# Reading the interface of a minibinder against a Serratia HNH endonuclease

The starting design is a 94-residue minibinder that lays its first and third helices against an HNH endonuclease from Serratia.

Target sequence: MNIPLPSQKYLIERLIYHPSSGEFFWKEIAECSGKDAAWNAKYAGKVAGVVCQRYGYRRMCIDGVHYRANRIAWRISTGDDPGELCIDHIDGDKSNDAIANLRLVTHSENMRNRGSQSNSSSGMKGIYWHKRDKKWIARACVNGKFQCLGRFETAEEAFEAYKKGVSNIHGEFANHGDTK

Starting design: MSEEEKEKFEKEIDELLKQLRESHKILKKFEEAKGSSERKKYQKELKKKRKDIEKKAEEVLEENKNNKSQKRMKKQIKIILKVLKFMAEYEKKQ

Folding the sequences together gives this model.
Amino acid sequence: MNIPLPSQKYLIERLIYHPSSGEFFWKEIAECSGKDAAWNAKYAGKVAGVVCQRYGYRRMCIDGVHYRANRIAWRISTGDDPGELCIDHIDGDKSNDAIANLRLVTHSENMRNRGSQSNSSSGMKGIYWHKRDKKWIARACVNGKFQCLGRFETAEEAFEAYKKGVSNIHGEFANHGDTK
Amino acid sequence: MSEEEKEKFEKEIDELLKQLRESHKILKKFEEAKGSSERKKYQKELKKKRKDIEKKAEEVLEENKNNKSQKRMKKQIKIILKVLKFMAEYEKKQ
């Protein structure tokens, strides 16, 4: 589930976004309290966001909530919240949040763009994209052997089939890998 | 919609996004320009480039106006138009 984004107006009040480079800088906030003054002393005018070493995405913490910078760039530039859709980096550089490097994709398209290892970091075990067939394949391990559970148009359909197939095969509690 | 038609629509969107990225390279040159003559040159290039992208985006939307199965792709094109407007306003502030 994607966290709702702050409003475009609020983000523009808090950030300077450079659409050609994808860089963000913190704006100074109105100092209604000493806490506000302390925040300004630490952050105002400085680079907003940090590239995540593990996944390569830039993220920023706004009012205690962590956001991916590509979604913030999208909100500032378009006024829209992508909601359950994903924002893909066209050049493959996950730290390049220039608005022209961003495109709107479904979750299944995003997983397909990540390649054959989408099930290791996405939380959707038991599915993979088959490039030749242009289908999602669901499979489960049964007695040490993988069995095909079907071919599907979307990753979500394949994952539902995987969960159903694993539950039937094991007949009890199963870890589907859909938790964070 | 056939798989081939979907792929054509996706390629048209990819081309629009490529053109948008090219306009951003010109925008960067505009931001870096040191004289008023050079800035006017890039401003004219940006204006023409945005008009060309806008025209193509509207053509692709019209070609697919009855395609209800590709809502996300139509949204992407409408977003490109919003980004062009945002970039024009950004340019004025520079």

Binder helix 1 runs past target I90, R103 and A100 to the loop around S20. Helix 3 stretches from target L85 and L104, across W74 and I99, to Y17 and P19. All structures and binding outcomes here come from a computer model's assessment of the interface, with nothing measured. Each mutant is compared with the parent sequence, meaning the best design up to that point.

## Polar contacts at the target's strand and loop

With Q76V on the binder, predicted affinity falls far below that of the parent sequence. In helix 3, Q76 rests against target R103 and hydrogen bonds to the backbone of target L104. Valine cannot make that bond and is less suited to a helix, either of which may matter. The mutant cannot be placed reliably on the target, so its contacts are unknown.

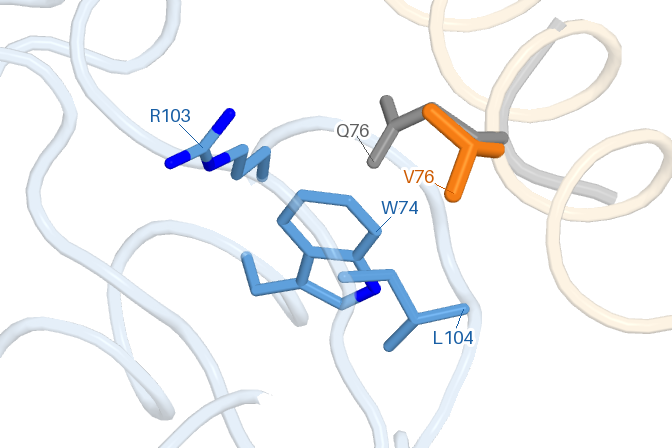
Q76V overlaid on the parent's pose near target W74, R103 and L104, with the old side chain gray, the new one orange and target residues blue. Throughout, dashed lines are the polar contacts of just the one model drawn; the discussion ignores those that don't recur across predictions.

Once E31R is in the sequence, affinity is expected to be lower. E31, on helix 1, hydrogen bonds to target S20, whereas arginine leans on target H18. Binder Y90 gains a hydrogen bond to H18, and binder L17 loses target R103. The new contacts apparently do not repay the losses, and E31 stays.

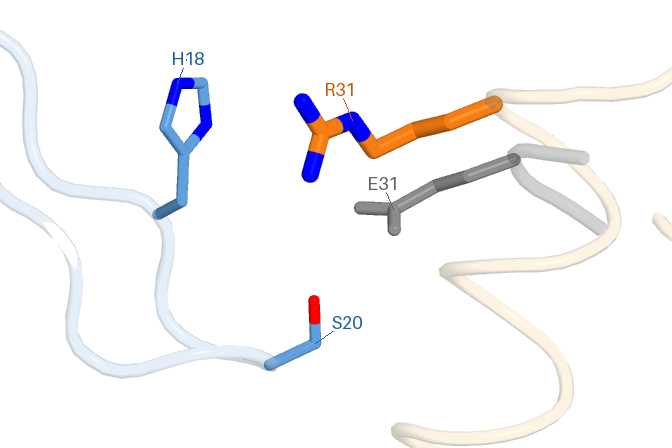
E31R beside target H18 and S20.

## Along helix 3

R72I is a predicted improvement on the parent sequence and is carried forward. The arginine touches target L85 and V105, hydrogen bonds to the L104 backbone and forms a salt bridge with E109. Isoleucine keeps only L85, while farther away binder H24 gains packing and a backbone hydrogen bond at target P19, and binder Y90 bonds to target H18. A compact hydrophobic residue may suit this spot because arginine pays for its polar contacts by shedding water and losing flexibility.

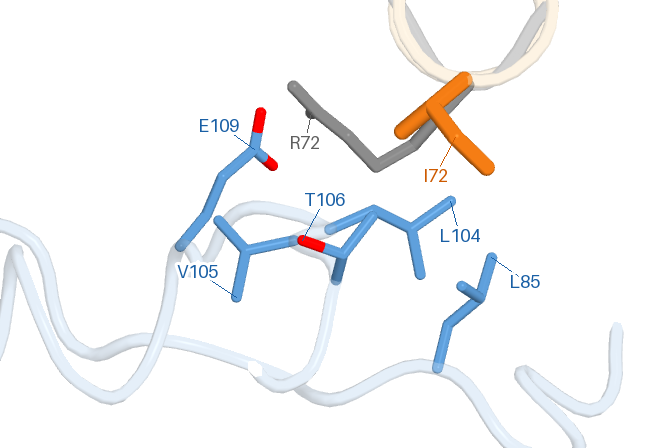
R72I among target L85, L104, V105 and E109.

Putting Y90W on the binder increases modelled affinity, so it too is kept. Tyrosine hydrogen bonds to target H18 and sits on P19, while tryptophan spreads over Y17, H18 and P19. The broader ring probably buries enough surface to outweigh losing both that bond and binder H24's contacts with P19.

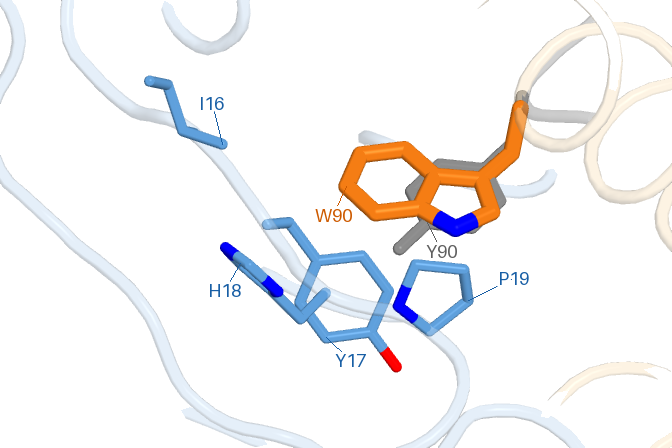
Y90W against target Y17, H18 and P19.

With V83L in place, predicted affinity is much lower. V83 rests on target I99, and leucine reaches S77 and T78 as well. Meanwhile, on either side of it, binder I72 loses target L85 and binder W90 loses target Y17. Leucine's shape may fit poorly here and nudge the helix, so touching more residues need not mean a better fit.

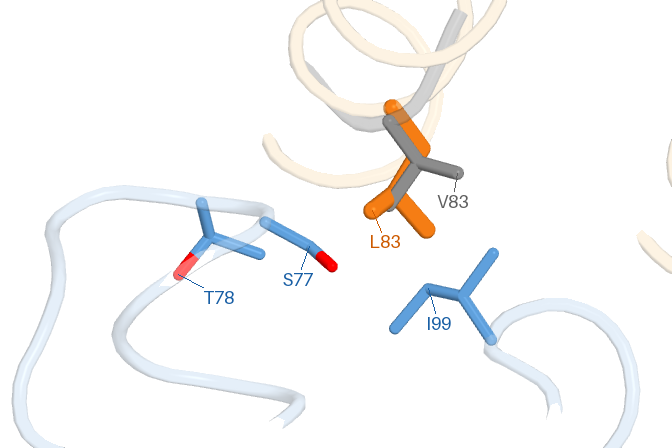
V83L near target S77, T78 and I99.

## Helix 1 at the target's S20 loop

H24N is a large predicted improvement and joins the parent sequence. In the current parent, histidine hydrogen bonds to the backbone of target S20 and lies against S20 and A100. Asparagine does the same, and binder W90 loses target Y17, so the contacts do not explain the gain. Possibly the smaller amide makes the same bond with less crowding.

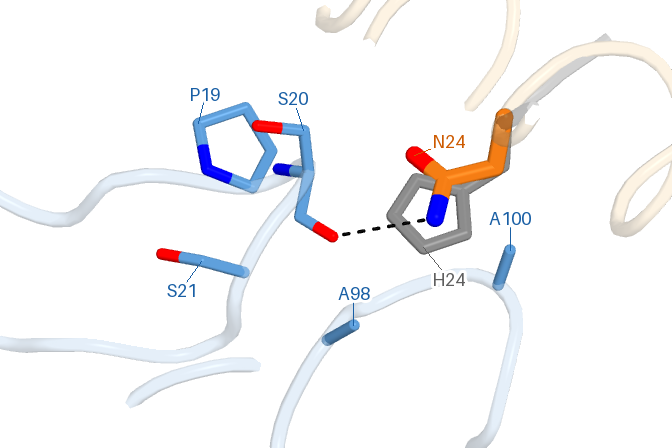
H24N with target P19, S20, S21 and A100.

## Around target L104, and an outlying position

Q76K leaves computed affinity roughly matched to the parent sequence and is not adopted. Lysine trades the contacts with target R103 and L104 for a salt bridge to target E109. Binder L17, I72 and I79 also lose target I90, L85 and T78, respectively. The charge pair may compensate, which suggests that glutamine's backbone bond is replaceable.

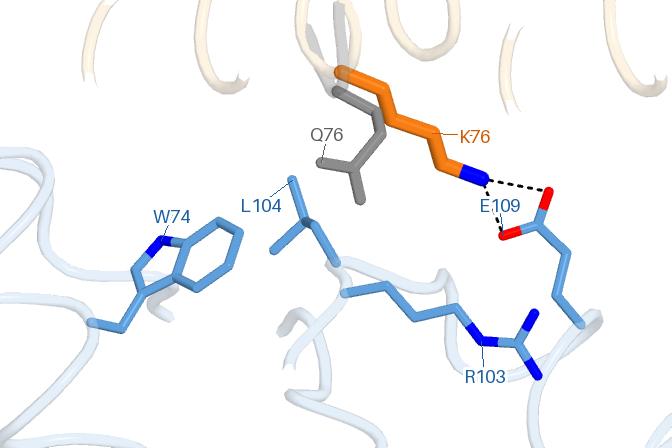
Q76K with target R103, L104 and E109.

After K75L, affinity is predicted to be about unchanged, and K75 remains. Both side chains lie on target L104, so lysine's hydrocarbon stem probably already does what leucine offers. Binder W90 regains target Y17, while binder I79 loses target D80.

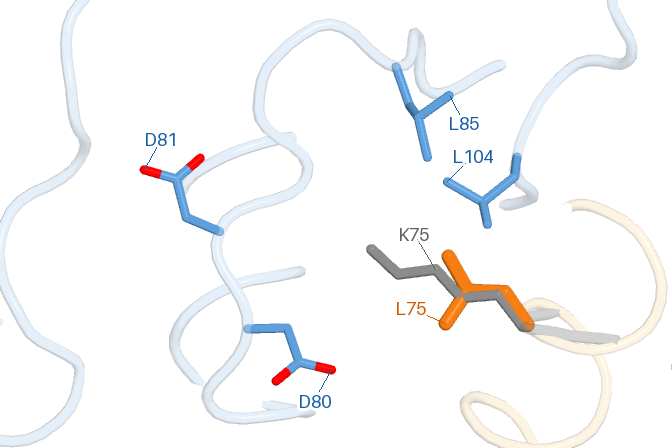
K75L near target D80, L85 and L104.

I72L brings no real change in predicted binding, so isoleucine stays. The contact moves from target L85 to L104, and binder I79 again loses target D80. Either aliphatic side chain seems able to find a leucine partner on this patch.

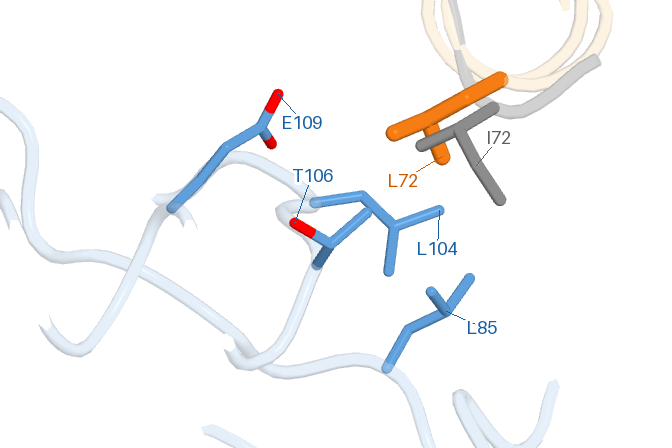
I72L beside target L85 and L104.

With K11R on the binder, modelled affinity is about level with the parent sequence, which is retained. Neither residue makes a lasting target contact from this helix 1 position, and the charge is the same, so there is little for the interface to respond to.

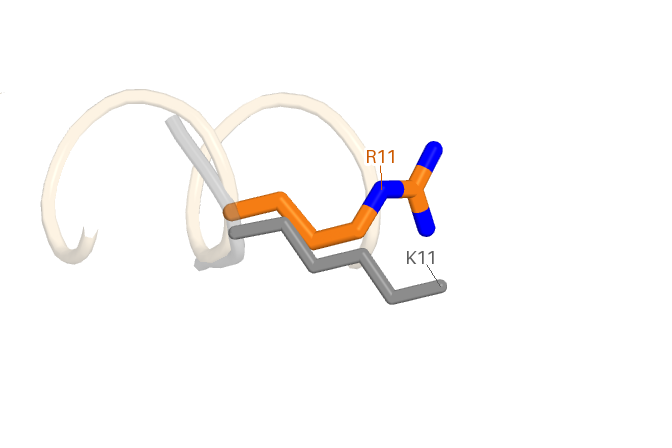
K11R, with no target residue close enough to draw.

Once Q76W is introduced, expected affinity drops. Tryptophan lies on target L104 but gives up the backbone bond and the R103 contact. Binder K75 loses L104, and binder L17 and I72 lose target I90 and L85. Like valine, and unlike lysine, it appears to supply no replacement polar interaction, and its bulk may displace its neighbors.

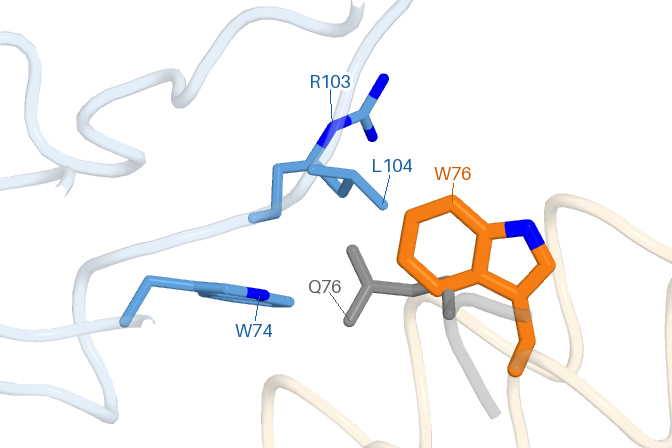
Q76W near target W74, R103 and L104.

## The patch at target I90, I99 and A100

L17H is a predicted tie with the parent sequence and is not kept. Histidine touches target I90 and R103 from helix 1, just as leucine does, which may explain the tolerance. On helix 3, I72, Q76 and I79 lose their packing against target L85, R103 and T78, at no evident cost.

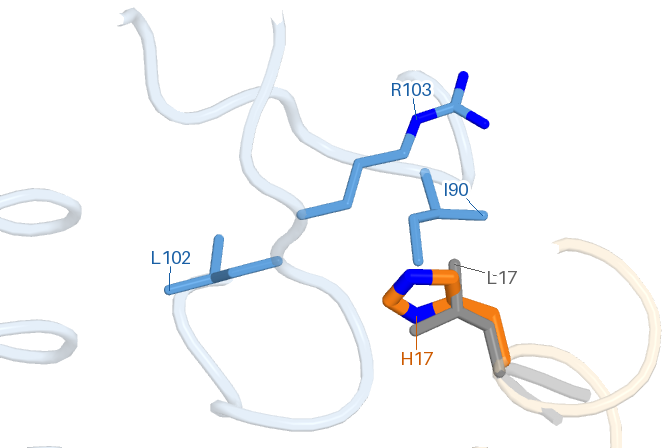
L17H against target I90 and R103.

The L17M mutant also roughly matches the parent in computed affinity, leaving L17 in place. Methionine keeps target I90 but not R103, and binder I79 loses target D80. All three residues seen at this position cover I90, which may be its main job.

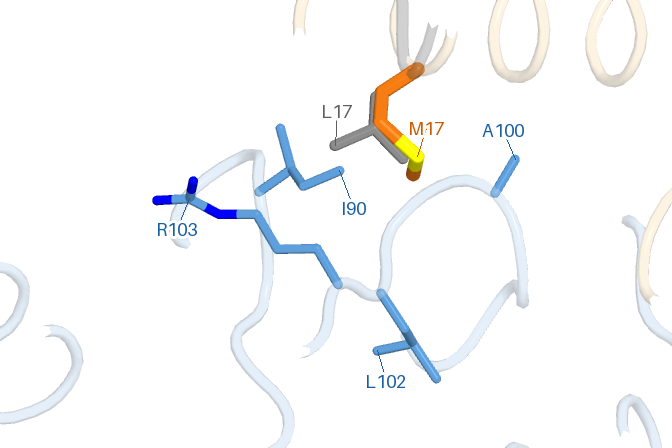
L17M with target I90, A100 and R103.

With L20F in the sequence, binding is predicted to weaken. Both side chains sit on target A100, but across the bundle, binder I79 loses target D80 and binder K82 loses target T78. The larger, rigid ring gains no new partner and may disturb how helix 3 sits.

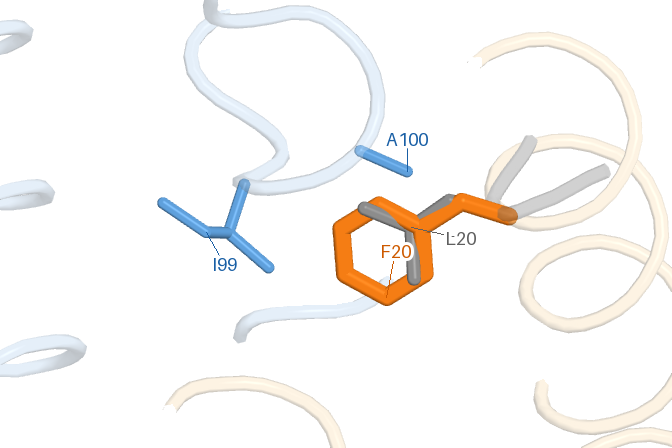
L20F beside target I99 and A100.

V83I amounts to no change in predicted affinity, and valine is retained. Isoleucine keeps target I99 and adds T78 without costing contacts elsewhere. Since it is the same size as the poorly tolerated leucine, shape is the likely difference: valine and isoleucine both branch next to the backbone, whereas leucine branches farther out.

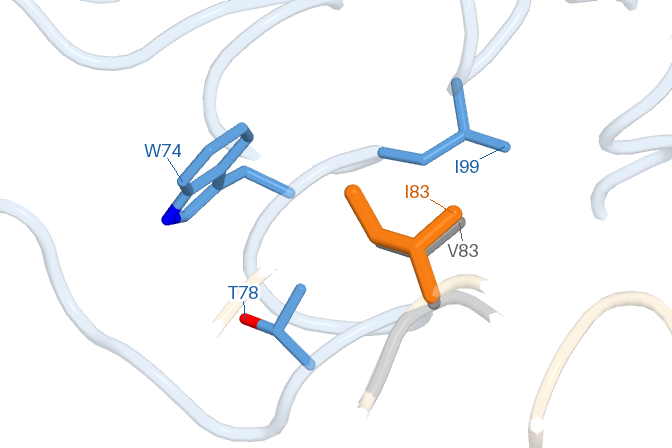
V83I among target W74, T78 and I99.

## What the target wants

The best design overall carries H24N, R72I and Y90W. It is predicted to bind far better than the start, and its interface is modelled with confidence.

Final design: MSEEEKEKFEKEIDELLKQLRESNKILKKFEEAKGSSERKKYQKELKKKRKDIEKKAEEVLEENKNNKSQKIMKKQIKIILKVLKFMAEWEKKQ

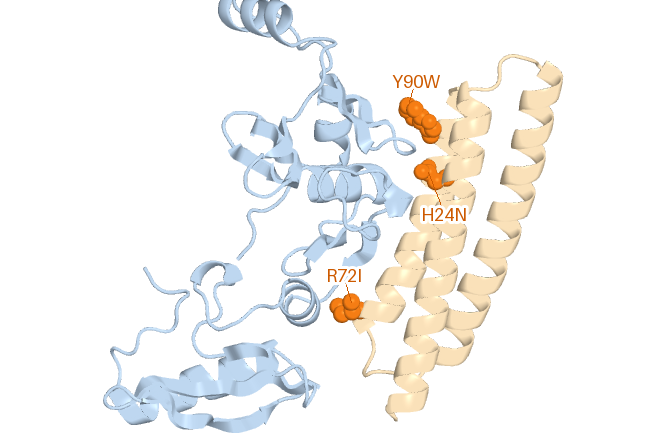
The final complex, with the target pale blue, the binder pale orange and the H24N, R72I and Y90W side chains as orange spheres.

The predictions favor a largely hydrophobic face on binder helix 3, with isoleucine or leucine at 72, valine or isoleucine at 83 against target I99, and tryptophan at 90 over target H18 and P19. Binder I79, F86 and M87 complete that face, although no mutation tests them. Within it, position 76 does best with a long polar side chain that finds a partner, either glutamine at the target L104 backbone or lysine at target E109.

On helix 1, the predictions favor asparagine at 24, the largest single gain, and glutamate at 31, both hydrogen bonding to target S20. Binder positions 11, 17 and 75 tolerate the substitutions tried. The choices to avoid are valine or tryptophan at 76, leucine at 83, phenylalanine at 20, and arginine at 31 or 72.